Designing a Minibinder Against a Lytic Transglycosylase Domain Protein: Worked Problems

The target is a lytic transglycosylase domain-containing protein from Methylocystaceae, and the sequence shown may be only one domain of it. Enzymes of this family cut the glycan strands of the bacterial cell wall.

Target sequence: MKVEHRSRKIASIRRFERQRVASIRKLASRSRPVSLQRDIEIPMPKTDVAAAPAGSIQAMVTAEARRAGVSPALAHAVVKVESRYQPNATGRGGYVGLMQLSYRTAQGMGFKGSRQALYQPSNNLTYGMRYLAQAVRLAGGSTCGAVSKYQGGHGVRGVTRAGAVYCAKVRRYMAEGIPSSGKVASN

The site is mostly helical. One stretch runs from Arg6 to Ala28, another from Arg161 to Ala175, with loop residues such as Arg30, Pro33, Ile42 and Ser142 at the edges. It is rich in positive charge (Arg6, Arg14, Arg20, Arg25, Arg171, Arg172), has nonpolar patches (Ile10, Ile13, Phe16, Ile24, Ala164, Ala168), and offers one acid, Glu17.

The binder is a 93-residue minibinder with three helices.

Starting design: MKKKEEKKEEKEEDKSELKDLEEMLKVLEEELEKYEKKAKNGGGDKDDEEIAEDLREFIEFAKEAMEFIKENGAYDLLFEFMEAFEDFLELLE

This is the structural model for those sequences.
């Protein structure tokens, strides 16, 4: 298993180089400016009922992000990375819920309830968004710095290797997922 | 007016995303140093040298691609470039 895993890593890296370079060069060889459609259709599936109503959770994420002063695009990306919007998600090491909070982190943000109550979306998002908002402030506007602190603790300096992986996922979801409210511009 | 606001926000997002890519590139350079030290110290296996070579090639590619995107205003390519960083970083661990 371990030997096969390494060989697959090397093969994947080499396929990756060919695929990504070819993809970028293909786009660059077209007339400029060539825009990929930035209007990624945001599926608003009212029928995601398997684990939780997607529309209901998504609305709560937006509301709690705004309350905490966090960009909704960033907040949604973090929730998607952490739990894929599943409020019952349980991570290794005792991380729970939509934003994969540890009980200790939630208590540091002011949570007074039980560990079980932290699974509830309102609790998880309230204290998760406080934690994320503080990470954003401490990072001075760097998205990769903010998610590094979110993942590794607010004392983390700069962008860690784990934070870079996290940030790449966050950036991909921000581009794919729900457009920031600026595009909706309904205000 | 609304189109002008959207273009301003897109420009700021492109700059923020490019900054994130530069930070990720710095992380990859640090990883390359680790693999090069393993190979130099004689404790690394053969795969570590191959990973270091692939990291070097990707880092050179990433610098060229980022320069191309900047020089040509091809910021719509940043999404696919960000995917490349994610895939590569995940393969290292």
């Amino acid at each position: 298993m371990k030997v096969e895993h390494r060989s697959r890593k090397i093969a994947s890296i080499r396929r990756f180089e060919r695929q990504r370079v070819a993809s970028i060069r293909k786009l660059a060889s077209r007339s400029r400016p060539v825009s990929l459609q930035r209007d990624i259709e945001i599926p608003m599936p009212k029928t995601d009922v398997a684990a939780a109503p997607a529309g209901s959770i998504q609305a709560m994420v937006t509301a709690e992000a705004r309350r905490a002063g966090v960009s909704p695009a960033l907040a949604h990306a973090v929730v998607k990375v952490e739990s894929r919007y599943q409020p019952n998600a349980t991570g290794r090491g005792g991380y729970v819920g939509l934003m994969q909070l540890s009980y200790r982190t939630a208590q540091g943000m002011g949570f007074k309830g039980s560990r079980q109550a932290l699974y509830q979306p309102s609790n998880n998002l309230t204290y998760g968004m406080r934690y994320l908002a503080q990470a954003v402030r401490l990072a001075g506007g760097s998205t990769c710095g903010a998610v590094s602190k979110y993942q590794g603790g607010h004392g983390v300096r700069g962008v860690t290797r784990a934070g870079a992986v996290y940030c790449a996922k966050v950036r991909r979801y921000m581009a794919e997922g729900i457009p920031s409210s600026g595009k909706v511009a309904s205000n | 007016m609304k189109k002008k606001e959207e273009k301003k926000e897109e420009k700021e997002e492109d700059k923020s995303e490019l900054k994130d890519l530069e930070e990720m590139l710095k992380v990859l350079e640090e990883e390359l140093e680790k693999y090069e030290k393993k190979a130099k110290n004689g404790g690394g296996d053969k795969d570590d040298e191959e990973i270091a070579e692939d990291l070097r090639e990707f880092i050179e590619f990433a610098k060229e691609a980022m320069e191309f995107i900047k020089e040509n205003g091809a910021y719509d390519l940043l999404f696919e470039f960000m995917e490349a960083f994610e895939d590569f970083l995940e393969l290292l661990e």

Every structure and every verdict below is computed, resting on how a predictive model judged the interface; nothing was measured. Each variant is compared with the parent, the best design so far.

1. Problem: The variant S16H + E50Y + E93D changes helix 1, helix 2 and the C-terminal loop. Does it help? Solution: It ranks lower, so the parent stays. Neither design is placed reliably on the target, so no contacts can explain the result. One possible reason is that E50Y removes a negative charge from a binder facing a strongly positive site.

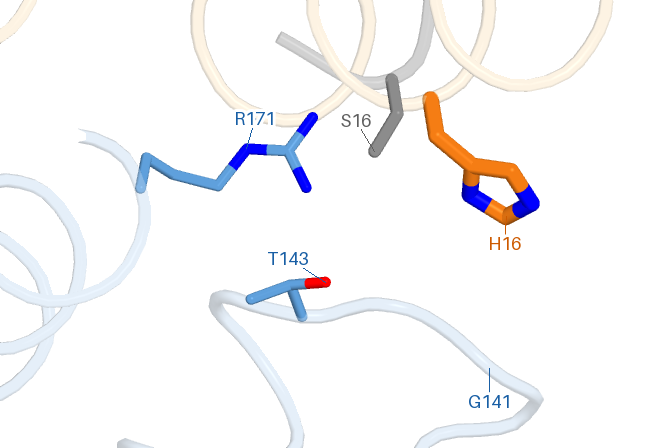
Close-up of S16H near the target's Gly141, Thr143 and Arg171, with the old side chain gray, the new one orange and the target's residues blue. Each close-up shows one of several predicted models, with close polar atoms joined by dashes; the discussion ignores those that don't recur across predictions.

2. Problem: L77Y + M82E alters two nonpolar residues of helix 3. What follows? Solution: The variant is predicted to bind more weakly, and the parent is kept. The contacts are again unresolved before and after. Both substitutions add polarity where the binder had nonpolar side chains, which may cost it nonpolar contact with the target.

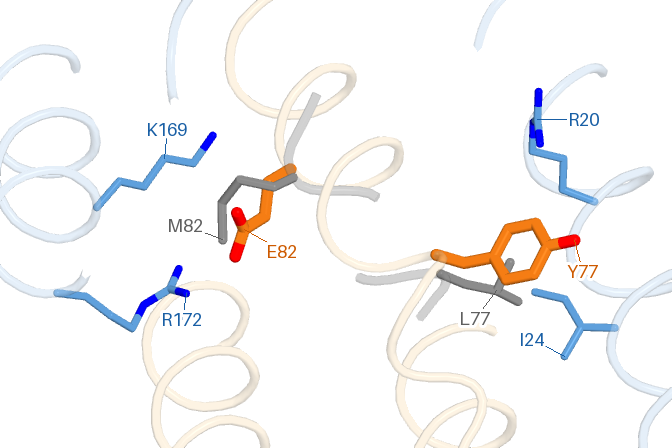
Close-up of L77Y and M82E with the target's Arg20, Ile24, Lys169 and Arg172, the old binder laid onto the new pose.

3. Problem: V27A + E31D on helix 1 and E90D on helix 3 each shorten a side chain while keeping its general character. Is trimming safe? Solution: This variant is predicted to be harmful, and the parent is unchanged. No dependable pose shows which contacts are lost. Shorter side chains may simply reach the target less well.

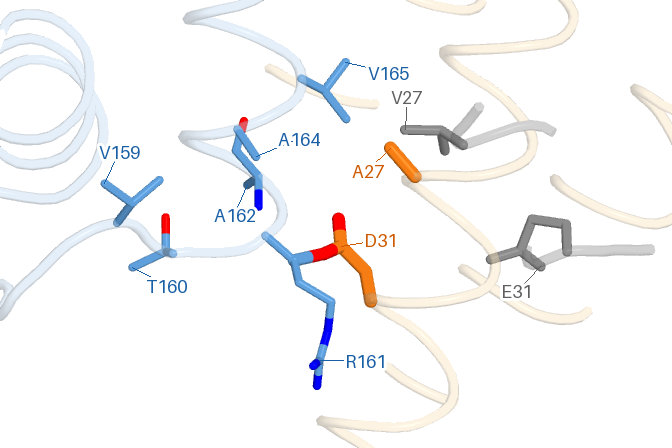
Close-up of V27A and E31D with the target's Val159, Thr160, Arg161, Ala162, Ala164 and Val165.

4. Problem: G73Q falls in the loop before helix 3, while L77I + E80V + A84Y lie along that helix. Do four substitutions at once move the ranking? Solution: They are predicted to be harmless, leaving the ranking about level, and the parent is retained. The structures are too uncertain to say whether gains and losses cancel. L77I, at least, keeps both size and nonpolar character.

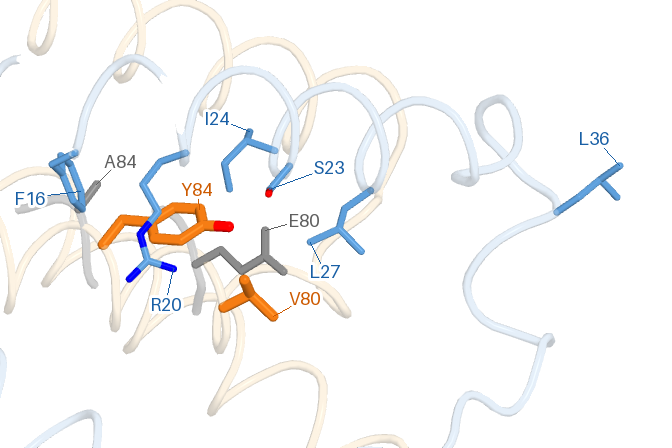
Close-up of E80V and A84Y with the target's Phe16, Arg20, Ser23, Ile24, Leu27 and Leu36.

5. Problem: E23R + E50R reverses two charges on helices 1 and 2, G73L changes the loop, and A84Y appears again. Better or worse? Solution: Predicted affinity decreases, and the parent holds its place. There is no trustworthy pose to consult. Two new positive charges facing an arginine-rich surface may repel it, though the other substitutions could contribute.

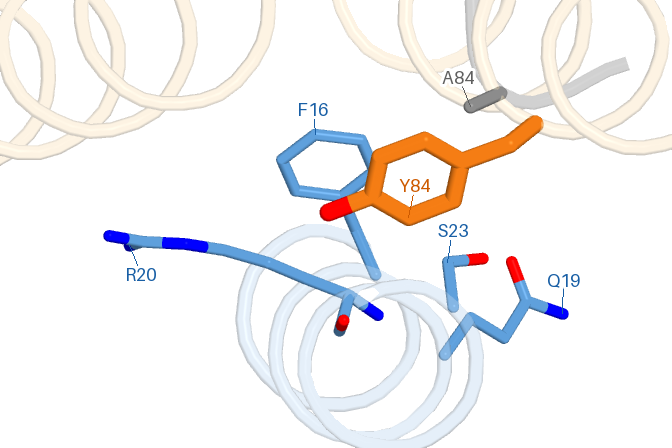
Close-up of A84Y with the target's Phe16, Gln19, Arg20 and Ser23, the old binder laid onto the new pose.

6. Problem: K19R on helix 1 keeps a positive charge; E80F on helix 3 trades an acid for an aromatic ring. What does the pair do? Solution: It is predicted to strengthen binding and becomes the new parent. Arg19 now lightly meets the target's Gly140, Gly141 and Ser142. Phe80 lies against Arg20 and Ile42, and its backbone hydrogen-bonds to Arg20. Because the old contacts were never resolved, these show where the new residues sit, not why the variant gains.

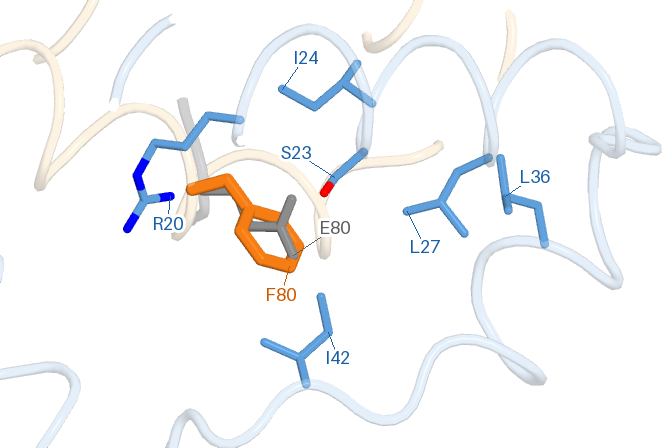
Close-up of E80F with the target's Arg20, Ser23, Ile24, Leu27, Leu36 and Ile42.

7. Problem: E23V on helix 1 swaps an acid for a nonpolar residue, and F58D on helix 2 does the reverse. Can the parent absorb both? Solution: The variant ranks far lower and is not carried forward. In the parent, Glu23 hydrogen-bonds to the target's Ser142 and touches Val159, while Phe58 rests against Glu17. The variant has no reliable pose. Small, charged aspartate probably cannot replace the broad nonpolar face of phenylalanine.

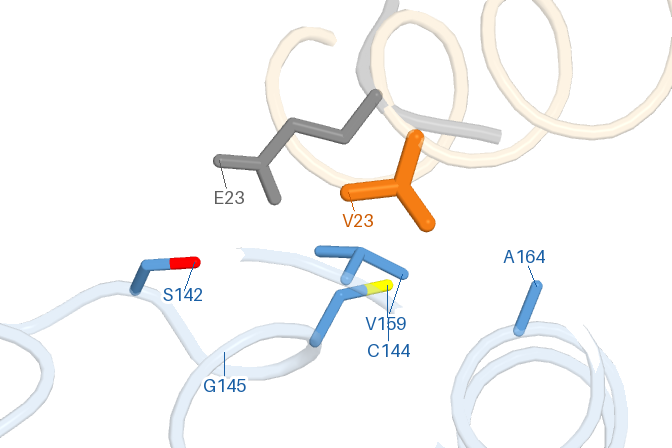
Close-up of E23V with the target's Ser142, Cys144, Gly145, Val159 and Ala164, the variant laid onto the earlier design's pose.

8. Problem: D20E + E23R on helix 1 joins I51P on helix 2 and F81M on helix 3. How does this fare? Solution: It is predicted to bind far more weakly, so the parent remains. Asp20 had a salt bridge with the target's Arg171 and a hydrogen bond to the backbone of Cys144; Glu23 bonded to Ser142, Ile51 met Ile10, and Phe81 grazed Arg20. None is reliably placed now. Proline fits poorly inside a helix, so I51P may disturb helix 2.

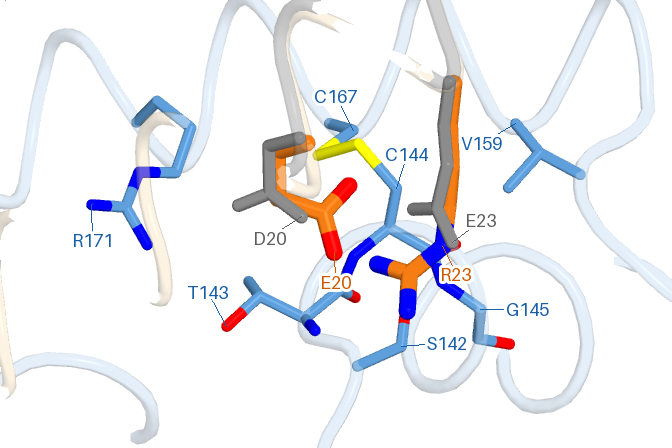
Close-up of D20E and E23R with the target's Ser142, Thr143, Cys144, Gly145, Val159, Cys167 and Arg171, the variant laid onto the earlier design's pose.

9. Problem: E23Q and E86Q, on helices 1 and 3, remove charge at nearly constant size, and L89W enlarges a helix 3 residue. Is charge dispensable? Solution: The variant ranks lower, and the parent stands. Glu86 had a salt bridge with the target's Arg172 and contact with Ala168 and Lys169; Glu23 held Ser142, and Leu89 met Ala164 and Val165. Neutral glutamine cannot keep a salt bridge, a likely part of the loss.

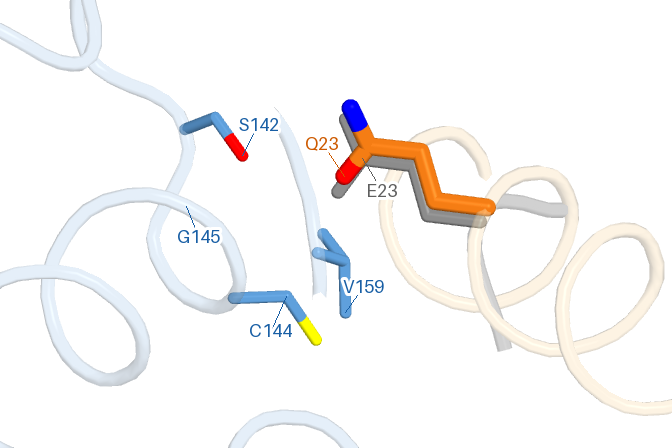
Close-up of E23Q with the target's Ser142, Cys144, Gly145 and Val159, the variant laid onto the earlier design's pose.

10. Problem: M24G on helix 1, F61M on helix 2, L77V on helix 3 and E93N at the C-terminus are made together. Can the interface spare the bulk? Solution: Predicted affinity decreases by a large margin, and the parent is kept. Met24 had covered the target's Cys144, Ala164 and Ala168, Phe61 had met Val21 and Ile24, Leu77 had skimmed Leu27 and Ile42, and Glu93 had touched Val165. Glycine has no side chain to cover the patch beneath Met24, which may matter here.

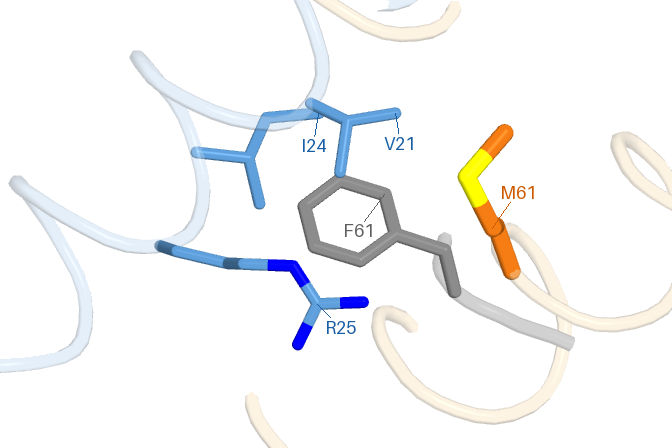
Close-up of F61M with the target's Val21, Ile24 and Arg25.

11. Problem: Helix 3 takes F79Y + E83R + E86D: an added hydroxyl, a reversed charge and a shortened acid. What is the effect? Solution: The variant is predicted to weaken binding, and the parent carries on. Phe79 had touched the target's Ala175, Glu83 had paired with Arg20 while lying beside Phe16, and Glu86 had paired with Arg172. E83R would set arginine near arginine, a plausible source of repulsion.

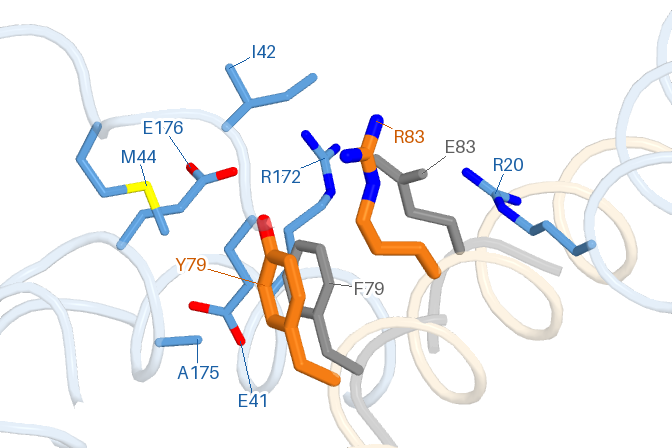
Close-up of F79Y and E83R with the target's Arg20, Glu41, Ile42, Met44, Arg172, Ala175 and Glu176.

12. Problem: D14S + E17K removes two negative charges from helix 1 and adds a positive one. Does the ranking respond? Solution: The pair is predicted to be harmless, about level with the parent, which stays. Residue 14 has no steady target contact either way. Glu17 rests against the target's Arg171, whereas Lys17 only brushes it. Like charges may explain the lighter touch, but evidently it costs little in this setting.

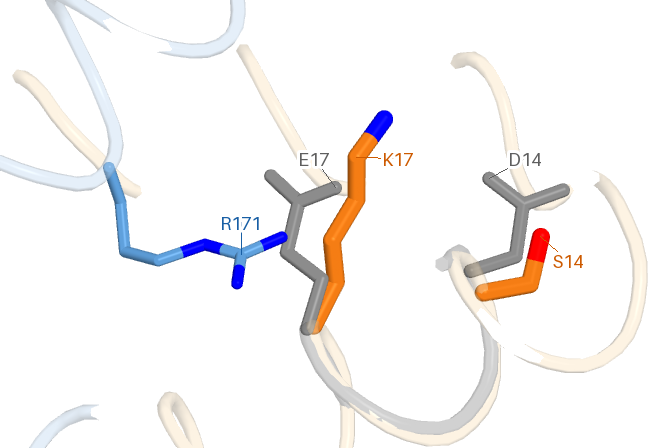
Close-up of D14S and E17K with the target's Arg171, the old binder laid onto the new pose.

13. Problem: E17R on helix 1, F58W on helix 2 and L91Y on helix 3 all introduce larger side chains. Is bigger better? Solution: The variant is predicted to be harmful, and the parent survives. Glu17 had met the target's Arg171, Phe58 had met Glu17, and Leu91 had sat against Ile10 and Ile13. Tyrosine brings bulk and a polar hydroxyl to that last nonpolar spot, which may suit it less.

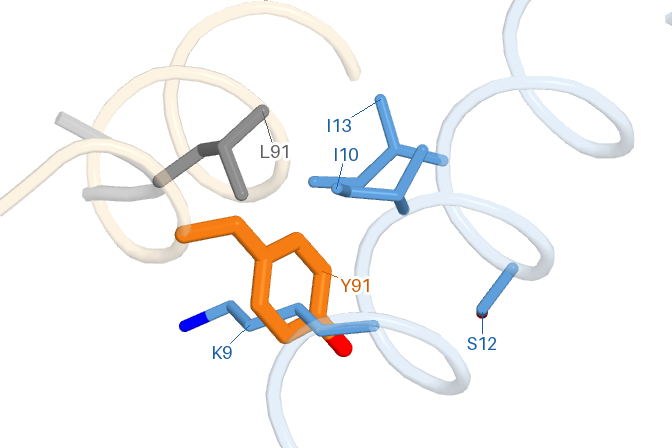
Close-up of L91Y with the target's Lys9, Ile10, Ser12 and Ile13, the variant laid onto the earlier design's pose.

14. Problem: E10S + D20E on helix 1 is combined with A84V on helix 3. Does an acid one carbon longer serve as well at position 20? Solution: The variant ranks lower, and the parent is unchanged. Glu10 had no steady contact and Ala84 only skimmed the target's Phe16 and Arg20. Asp20 was busier, bonding to the backbone of Cys144 and pairing with Arg171. Glutamate keeps the charge, but its extra length may not fit.

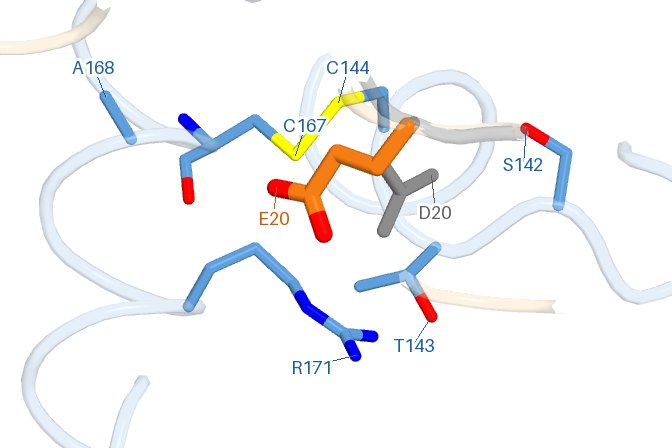
Close-up of D20E with the target's Ser142, Thr143, Cys144, Cys167, Ala168 and Arg171, the variant laid onto the earlier design's pose.

15. Problem: Helix 2 receives D47H + F58R + F61S, and helix 3 receives D87W. What happens? Solution: The variant is predicted to bind more weakly, so the parent is retained. Asp47 had lightly met the target's Val3, Arg6 and Ser7, Phe58 had met Glu17, Phe61 had covered Val21 and Ile24, and Asp87 had touched Ile13. D47H gives up a negative charge near Arg6, one possible cost among four.

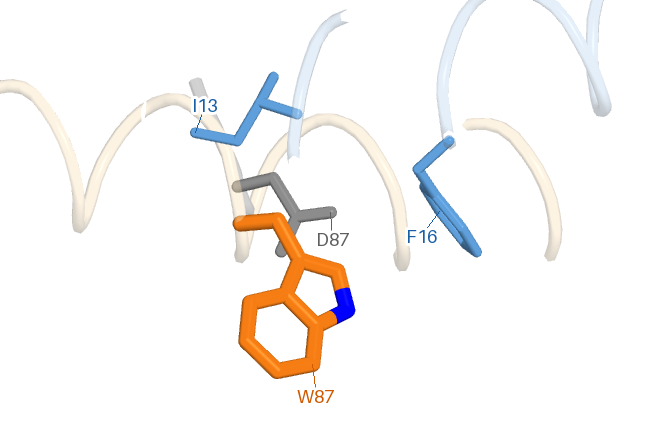
Close-up of D87W with the target's Ile13 and Phe16, the variant laid onto the earlier design's pose.

16. Problem: R19L on helix 1 joins Y75M + F79V + F80Q on helix 3, replacing a charge and three aromatic rings. Improvement or damage? Solution: The variant ranks far higher and becomes the new parent. Leu19 rests on the target's Ser142, Val79 moves from Ala175 to Arg172, and Gln80 only skims Arg20, losing the backbone bond there. Residue 75 has no steady contact. The pose shifts: Ser16 and Asp20 gain hydrogen bonds to Thr143, while Leu89 loses Ala164 and Leu92 loses a backbone bond to Arg161. Removing a positive charge may suit this positive site.

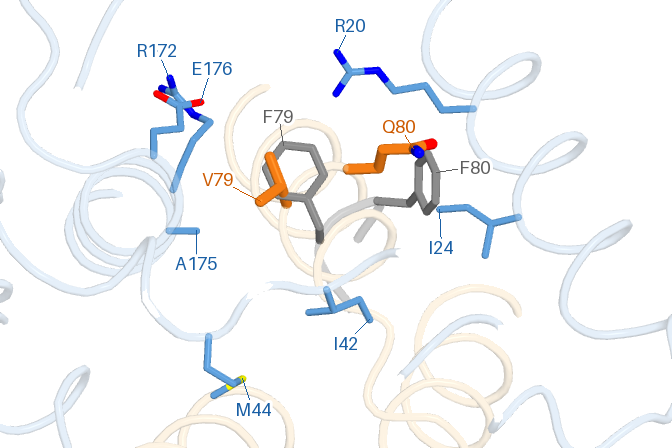
Close-up of F79V and F80Q with the target's Arg20, Ile24, Ile42, Met44, Arg172, Ala175 and Glu176.

17. Problem: D54R + F61A + N72H reworks helix 2 with a charge reversal, a much smaller residue and a new ring. Does it pay? Solution: It is predicted to be helpful and becomes the parent. Arg54, previously an aspartate without steady contact, pairs with the target's Glu17 and lies on Ile13. Ala61 moves from Arg20 to Arg25, and His72 meets Pro33. As the pose shifts, Asp45 gains a salt bridge with Arg6, while Glu90 loses one with Lys169. Opposite charges at Arg54 and Glu17 offer a likely reason.

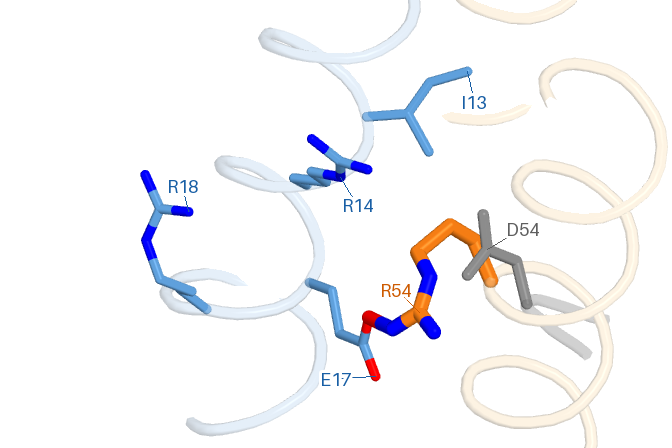
Close-up of D54R with the target's Ile13, Arg14, Glu17 and Arg18.

18. Problem: V27W on helix 1, I69M on helix 2 and E86D on helix 3 are tried together. Is there room? Solution: Predicted affinity decreases sharply, and the parent is kept. Val27 had nestled against the target's Arg161 and Ala164, and Glu86 had paired with Arg172 and bonded to the backbone of Lys169; Ile69 had no steady contact. Tryptophan is far larger than valine and may crowd its spot.

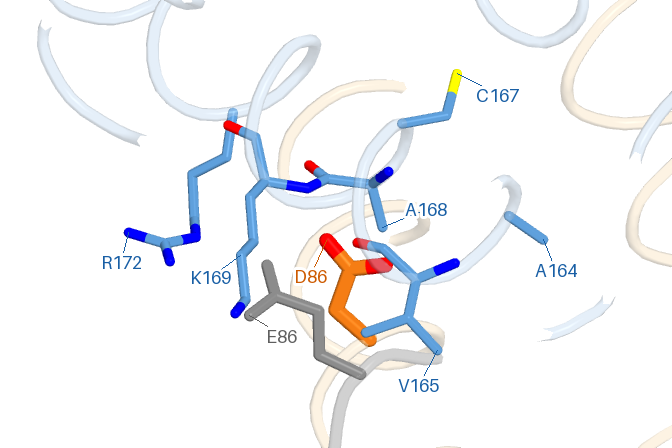
Close-up of E86D with the target's Ala164, Val165, Cys167, Ala168, Lys169 and Arg172, the variant laid onto the earlier design's pose.

The overall best is the parent set by variant 17, ranked far above the starting design and given a confident predicted interface.

Best design: MKKKEEKKEEKEEDKSELLDLEEMLKVLEEELEKYEKKAKNGGGDKDDEEIAERLREFIEAAKEAMEFIKEHGAMDLLVQFMEAFEDFLELLE

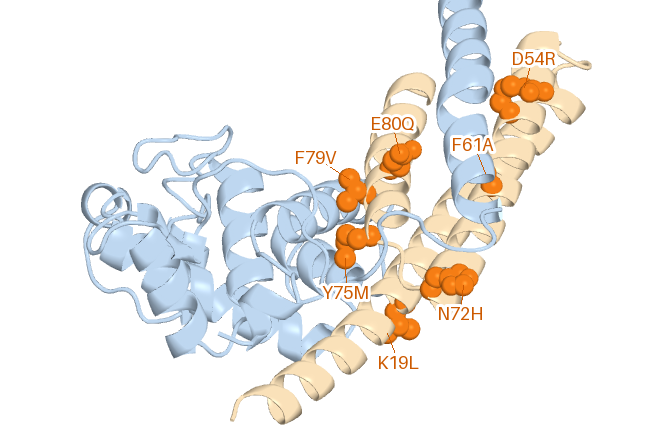
The whole final complex, target pale blue and binder pale orange, with the side chains that differ from the start as orange spheres.

What does this target want from a binder? Above all, the predictions favor acids facing its arginines. On helix 1, Asp20 pairs with Arg171 and bonds to the backbone of Thr143 and Cys144, and Glu31 pairs with Arg161. On helix 2, Asp47 meets Arg6 and Glu50 meets Arg14. On helix 3, Glu86 meets Arg172. Every variant that altered these acids ranks lower, even when the charge was kept, as in D20E and E86D. The exception in charge is position 54, where arginine suits the target's lone acid, Glu17.

Between the charges, the predictions favor nonpolar side chains of fitting size: Met24 and Val27 near Ala164 and Ala168, Phe58 against Phe16 and Val21, and Leu77 and Leu91 along the Ile13 to Ala28 helix. At position 27, both smaller alanine and larger tryptophan appear in lower-ranked variants. Big rings are not needed everywhere: Ala61, Val79 and Gln80 all arrived in variants that rank higher.

Best avoided, on these predictions, are new positive charges near the target's arginines, proline within a helix, and glycine in place of a contact residue. The first is a tendency, since E17K was tolerated. Because every variant combined substitutions, each lesson about a single position remains an inference.